Our target is the Yae1 N-terminal domain-containing protein of Limosilactobacillus ingluviei, or possibly one domain of it. The site is a mostly helical surface near the C-terminal end, where two phenylalanines and a methionine lie among alanines and polar side chains.

Here is the target sequence: MNRRRDNPNPLAVSLVKEIDGYNQDKKRRRALMNLETRLYDERKLGLEQGVKIGIDQGLTQGRQEGLTQGRQEGREEGLAQGRNEGRVEAIQAALTFFKSQGQAPTEVVANLSQMFHLSQQTAQNYYDQLAVKQG

And here is the starting binder, a nanobody of 119 residues: QVQLQESGGGLVQAGGSLRLSCAASGSILSFNILGWYRQAPGKLRELVAAIPSEGNTYYADSVKGRFTISRDNAKNTVYLQMNSLKAEDTAVYYCNAYSYRGGLTDTYWGQGTQVTVSS

Backbone model:
Amino acid sequence: MNRRRDNPNPLAVSLVKEIDGYNQDKKRRRALMNLETRLYDERKLGLEQGVKIGIDQGLTQGRQEGLTQGRQEGREEGLAQGRNEGRVEAIQAALTFFKSQGQAPTEVVANLSQMFHLSQQTAQNYYDQLAVKQG
Amino acid sequence: QVQLQESGGGLVQAGGSLRLSCAASGSILSFNILGWYRQAPGKLRELVAAIPSEGNTYYADSVKGRFTISRDNAKNTVYLQMNSLKAEDTAVYYCNAYSYRGGLTDTYWGQGTQVTVSS
Repeated sequence: MNRRRDNPNPLAVSLVKEIDGYNQDKKRRRALMNLETRLYDERKLGLEQGVKIGIDQGLTQGRQEGLTQGRQEGREEGLAQGRNEGRVEAIQAALTFFKSQGQAPTEVVANLSQMFHLSQQTAQNYYDQLAVKQG
Repeated sequence: QVQLQESGGGLVQAGGSLRLSCAASGSILSFNILGWYRQAPGKLRELVAAIPSEGNTYYADSVKGRFTISRDNAKNTVYLQMNSLKAEDTAVYYCNAYSYRGGLTDTYWGQGTQVTVSS
């Protein structure tokens, strides 16, 4: 009684090993991509949670202190400061964006001036500020 | 993680119009700048138009008054309306999304769509 009809063809065995190696490489790449996506999502979630915490703390503190007198002033100051910090970050994002395009410094400054209605000197100040931090 | 897909390119006669679309596979609300670039044969890729989440739209001098960038947040789509097209506008047009958050930067590019303007 023949338990096995054939020995594996050496070429077929070699091909199966190559396919398995290829599939394990794909699984490893997919696992690494999934980990990278998860790490990115966790960073993004952490950043979003930090902004929420800061807003909640500012509103809570303003309400507590203003329960009798300074309540409205604390809330308005917290919102105004948050709006200013958001605008500064938007300018910094655009600055970094145009530099990443390989634009010359004069082009970056001109583009910032257009996008944010900045004087050339103010846009130049933002540019110089970033160069010092990197320098 | 976000994928961008351009469409709307093609062959058009000088003086004509085209509208490019860039569909994103996820929300475009988290990006600080959405943009259109173009690259003609033998030339460097150049920024054509950009729309920030805050601030005014940007246009390259060569397209001001002829091109309009816009966005539809509900459809996660960015548009480039191109009017009064010239032969010089012939290029591959790329959609770009840029995010900057707490010092972290991410950039996403589409595959490009060909625009050819004939005389």

Numbering runs sequentially along each chain and follows no antibody scheme. Every structure and outcome you will see is a model's prediction, untested by experiment.

At the start, the binder's CDR1 lies against the target's A93, A94 and F97, and its framework meets F97, F98 and Q101. CDR2 covers the target's N111 and M115, while CDR3 reaches E89, A93, T96 and F97. Each trial mutates the running best and is compared with it.

We begin with P52G and D106Y. The binder's P52, in CDR2, rests on the target's M115, while D106, in CDR3, has no lasting contact. Predicted affinity is about the same, and we keep the starting design. G52 only grazes M115, and Y106 finds no partner. The binder's N56 loses its backbone hydrogen bond to M115 but now leans on the target's F116, which may offset the losses.

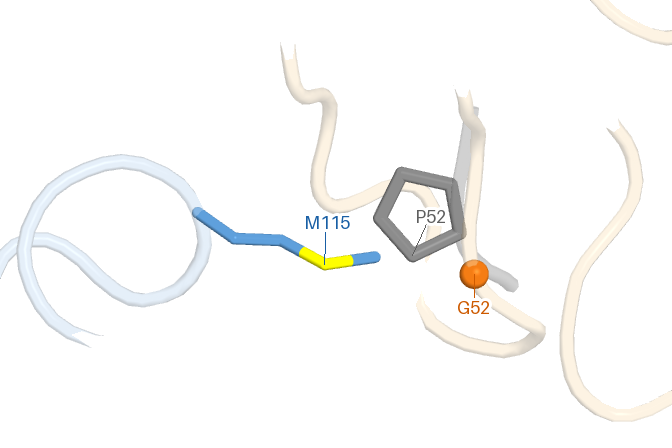
P52G beside the target's M115, with the old side chain in gray, the new in orange and target residues in blue. Only one of the repeated predictions is pictured each time, with dashes for its possible hydrogen bonds; the description keeps to bonds found in a majority of the models.

The second trial pairs Y98I with D106N. The binder's Y98, in CDR3, lies against the target's A93, T96 and F97 and hydrogen-bonds to the F97 backbone; D106 is clear of the interface. This variant scores below the running best. The model cannot place it with confidence, so we have no new contacts to read. Isoleucine lacks tyrosine's ring and hydroxyl, a plausible cause, though the two mutations cannot be separated.

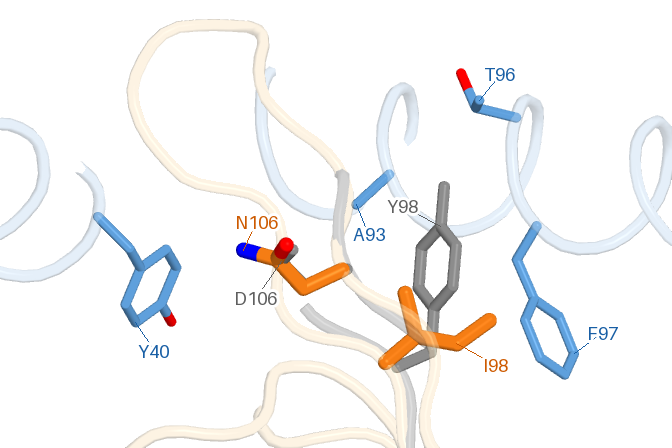
Y98I and D106N laid onto the earlier pose, with the target's Y40, A93, T96 and F97.

Next come I33V and Y100W. In CDR1, I33 touches the target's A94 and F97, and in CDR3, Y100 lies along E89, A93 and T96. The result is a predicted loss, with no reliable pose. Valine may leave a gap beside F97, or tryptophan may be too bulky against the helix.

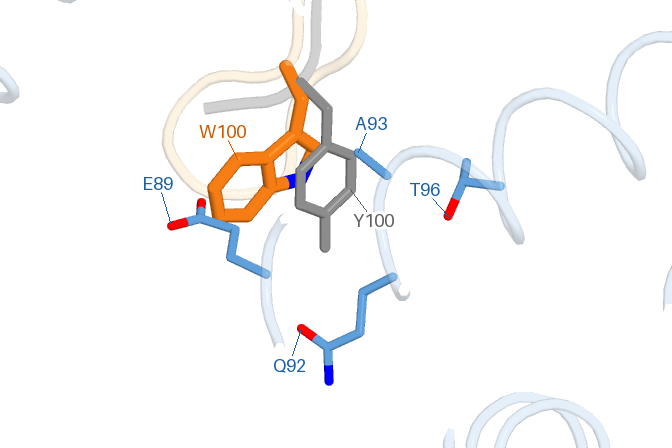
Y100W superimposed on the earlier pose, near the target's E89, Q92, A93 and T96.

Now take S30G with G55T. The binder's S30, in CDR1, makes no steady contact, and G55, in CDR2, just brushes the target's M115 and F116. We get what is expected to be a weaker binder, and its placement is uncertain. Glycine permits backbone angles that other residues resist, so threonine might distort CDR2, although a new glycine could also loosen CDR1.

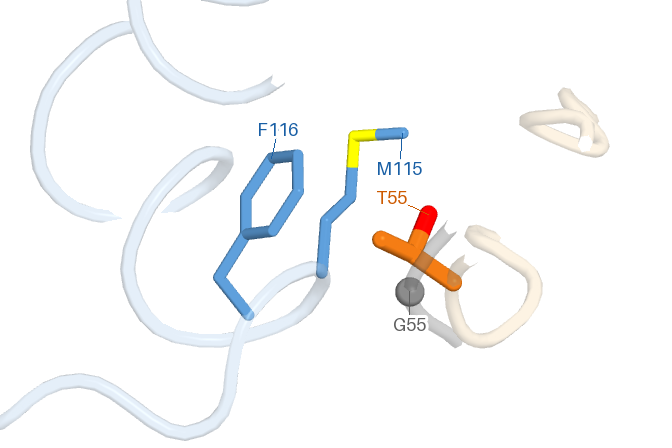
G55T on the earlier pose, next to the target's M115 and F116.

The fifth trial is Y98S alone, at the tyrosine that spans the target's A93, T96 and F97. Predicted affinity is lower, and no convincing pose emerges. This time we can assign the effect to a single position. Serine keeps a hydroxyl, but it is probably too short to reach the F97 backbone, and it supplies little packing surface.

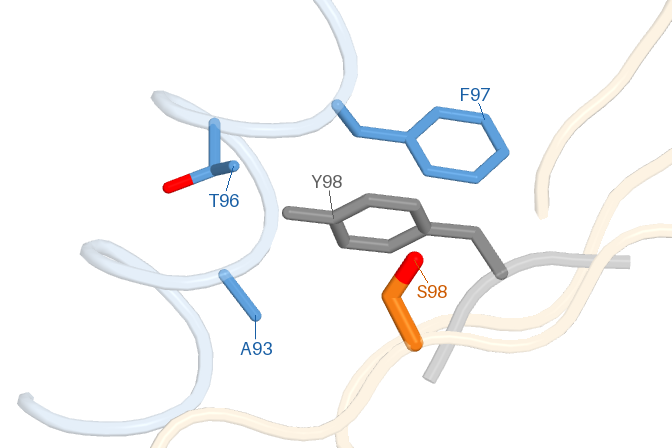
Y98S with the target's A93, T96 and F97.

What about Y98L? It replaces the same tyrosine, with its packing and its hydrogen bond to the target's F97. The variant scores below the running best, again without a dependable pose. Leucine is sizeable and nonpolar, so I infer that hydrophobic bulk alone does not meet this position's needs.

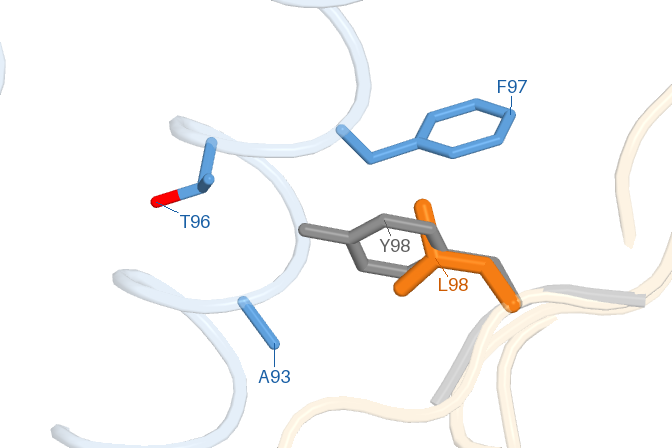
Y98L overlaid on the earlier pose, with the target's A93, T96 and F97.

Then we have Y58G and Y98W. The binder's Y58, in CDR2, covers the target's N111 and M115, and Y98 sits on A93, T96 and F97. Here the model gives a predicted loss and cannot settle on a binding mode. Glycine removes an entire aromatic surface, while tryptophan changes the ring's size and the position of its hydrogen-bond donor. Either could be responsible.

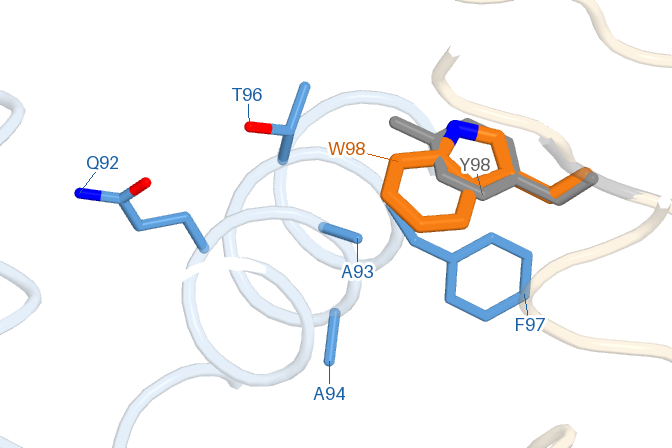
Y98W placed on the earlier pose, among the target's Q92, A93, A94, T96 and F97.

The eighth trial combines S99L and T107S, at two CDR3 positions with no steady hold on the target. This design is expected to be a stronger binder, and it becomes the running best, carrying both mutations forward. Neither new side chain makes a lasting contact, but the pose shifts and the binder's A50 comes to rest on the target's F97. The pair may act indirectly, by reshaping CDR3 around the neighboring Y98 and Y100.

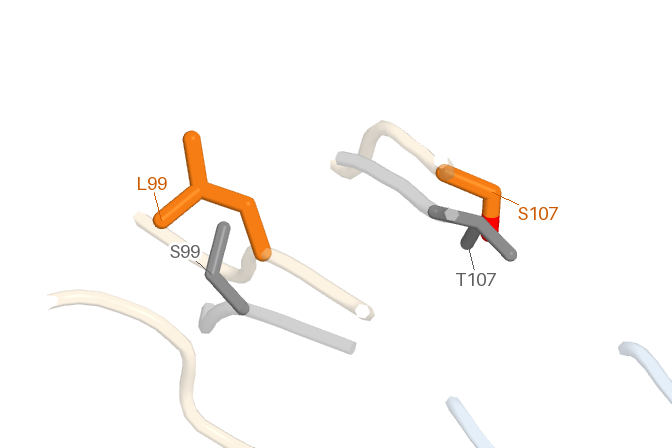
S99L and T107S, with no target residue near enough to draw.

On that design we try I33P and Y58K. The binder's I33 contacts the target's A94 and F97, and Y58 now lies against F98 and N111. Predicted affinity is far lower, and there is no trustworthy pose. Proline removes a backbone NH and constrains the chain, while lysine puts a flexible, charged side chain where a ring met a phenylalanine. Both are plausible culprits.

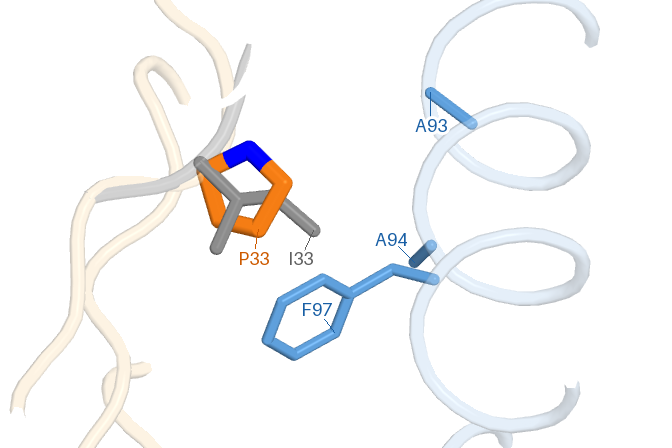
I33P set on the earlier pose, facing the target's A93, A94 and F97.

Y98E follows. In the running best, the binder's tyrosine packs against the target's T96 and F97 and still hydrogen-bonds to the F97 backbone. The mutant scores below that design and cannot be confidently positioned. Glutamate has no ring, and in its usual charged state it cannot donate a hydrogen bond to a backbone carbonyl, so it probably fills neither of tyrosine's roles.

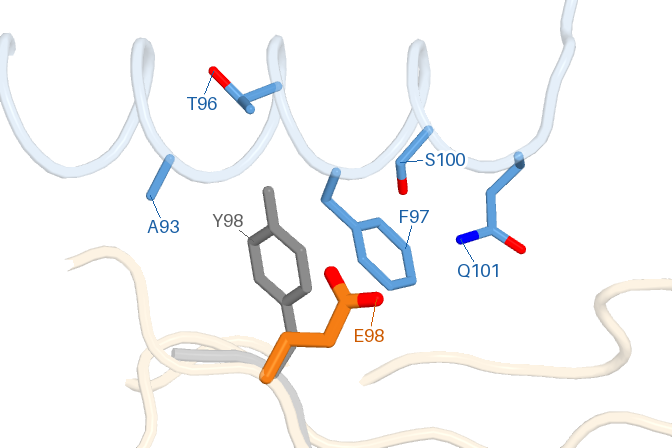
Y98E on the earlier pose, with the target's A93, T96, F97, S100 and Q101.

Now consider N56D and Y58D, both in CDR2. N56 hydrogen-bonds to the backbone of the target's Q114, pairs backbone to backbone with M115, and packs against that methionine. Y58 rests on the target's F98 and N111. The outcome is a large predicted loss, with the pose left unresolved. Aspartate lacks asparagine's side-chain donor, and two nearby negative charges would likely be costly to bury against this largely uncharged patch.

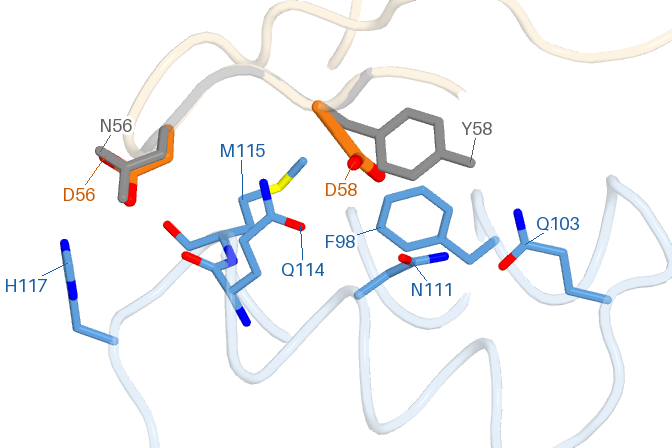
Y58D and N56D laid onto the earlier pose, with the target's F98, Q103, N111, Q114, M115 and H117.

The twelfth trial, T57P, changes the CDR2 residue between those two, a threonine that only skims the target's Q114. Predicted affinity is far higher, and this becomes the running best. P57 itself merely brushes the target's M115. Elsewhere, the binder's L47 gains packing on the target's Q101, and Y98 trades its packing on T96 for a hydrogen bond. Those modest changes hardly explain such a large effect. My inference is that proline stiffens the backbone, holding N56 and Y58 in a shape that suits the target.

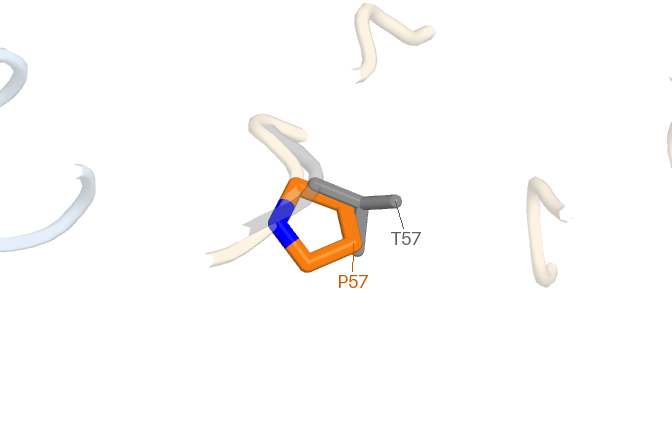
T57P, with no target residue close enough to be shown.

Next are N32R and Y98F. N32, in CDR1, touches the target's A93, while Y98 packs against F97 and hydrogen-bonds to both T96 and the F97 backbone. We end up with what is expected to be a weaker binder. R32 keeps the A93 contact and adds packing and a salt bridge with the target's E89. The binder's new phenylalanine still meets F97, but both hydrogen bonds are gone. The binder's L47 also leaves the target's Q101 for its F98, and Y58 picks up M115. Losing the hydroxyl may cost more than a salt bridge returns, though the arginine could carry its own penalty.

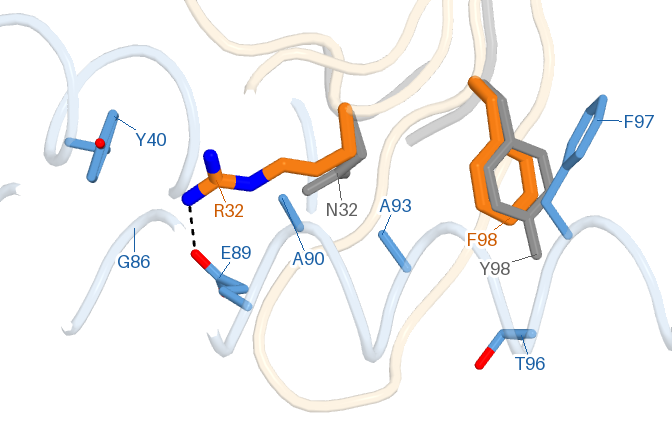
N32R and Y98F, with the old binder laid onto the new pose, near the target's Y40, G86, E89, A90, A93, T96 and F97.

With G55L we return to the CDR2 glycine, which has only a glancing contact with the target's M115. This single mutant scores far below the running best, and the model finds no secure pose. As I suggested for threonine, a side chain here probably strains the turn or crowds the target. A position can matter greatly even when it makes almost no contact.

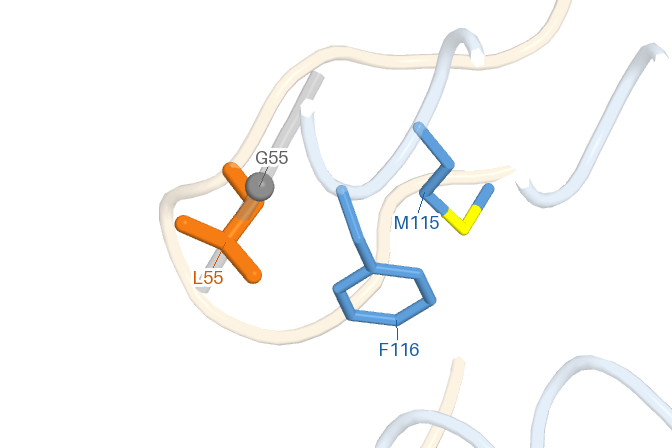
G55L overlaid on the earlier pose, beside the target's M115 and F116.

Then come L104R and T105S, in CDR3. L104 has no persistent contact, and T105 lightly touches the target's T96. The pair brings a predicted gain and becomes the running best. The pose shifts, yet R104 has no steady partner and S105 still only grazes T96. These contacts do not explain the result; perhaps a charged side chain suits an exposed loop better than leucine does.

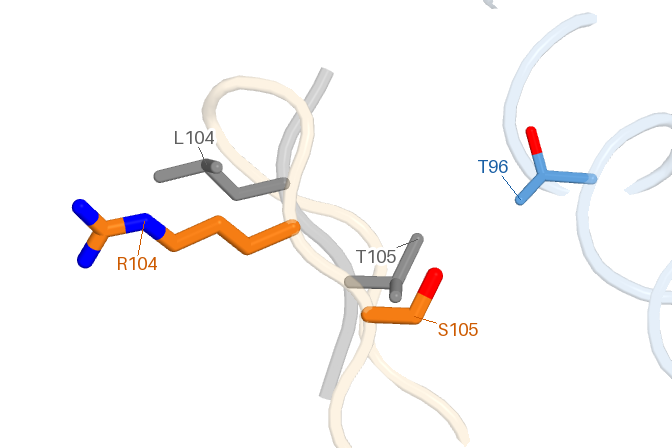
T105S and L104R, with the target's T96.

That last design is the best overall. It carries T57P, S99L, L104R, T105S and T107S, its modelled interface is confident, and its predicted affinity is far higher than at the start.

Here is its sequence: QVQLQESGGGLVQAGGSLRLSCAASGSILSFNILGWYRQAPGKLRELVAAIPSEGNPYYADSVKGRFTISRDNAKNTVYLQMNSLKAEDTAVYYCNAYLYRGGRSDSYWGQGTQVTVSS

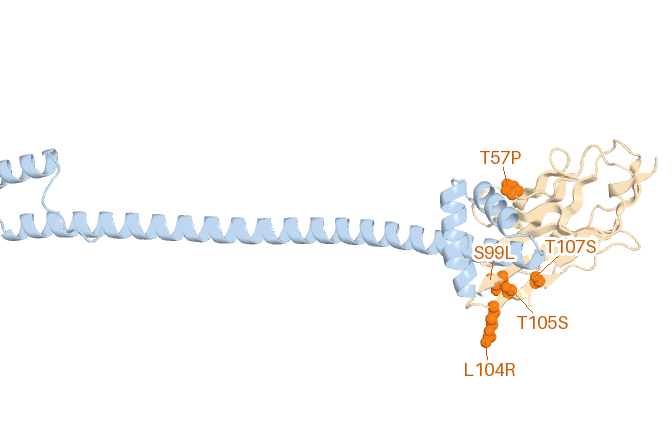
The final complex, with the target in pale blue, the binder in pale orange and side chains that differ from the start as orange spheres.

So what does this target want? The predictions favor surrounding its F97 with nonpolar and aromatic side chains, from the binder's I33, L47, A50 and Y98. At binder position 98 they favor tyrosine, apparently for both its ring and its hydroxyl, since every variant that replaces it scores lower. The binder's N32 and Y100 cover the helix around the target's A93, and Y37 hydrogen-bonds to the target's Q101. In CDR2, the best design uses P52 and N56 to meet the target's M115, the N56 amide to bond with the Q114 backbone, and the Y58 ring to cover the target's F98 and N111.

The predictions also favor glycine at binder position 55 and proline at 57. They argue against a bulky side chain at 55 and, less directly because those mutations come in pairs, against charges at 56 and 58 or shortening or constraining I33. Every predicted gain comes from positions that touch the target little or not at all, so the favored approach is to preserve the contacting side chains and adjust the loops that present them.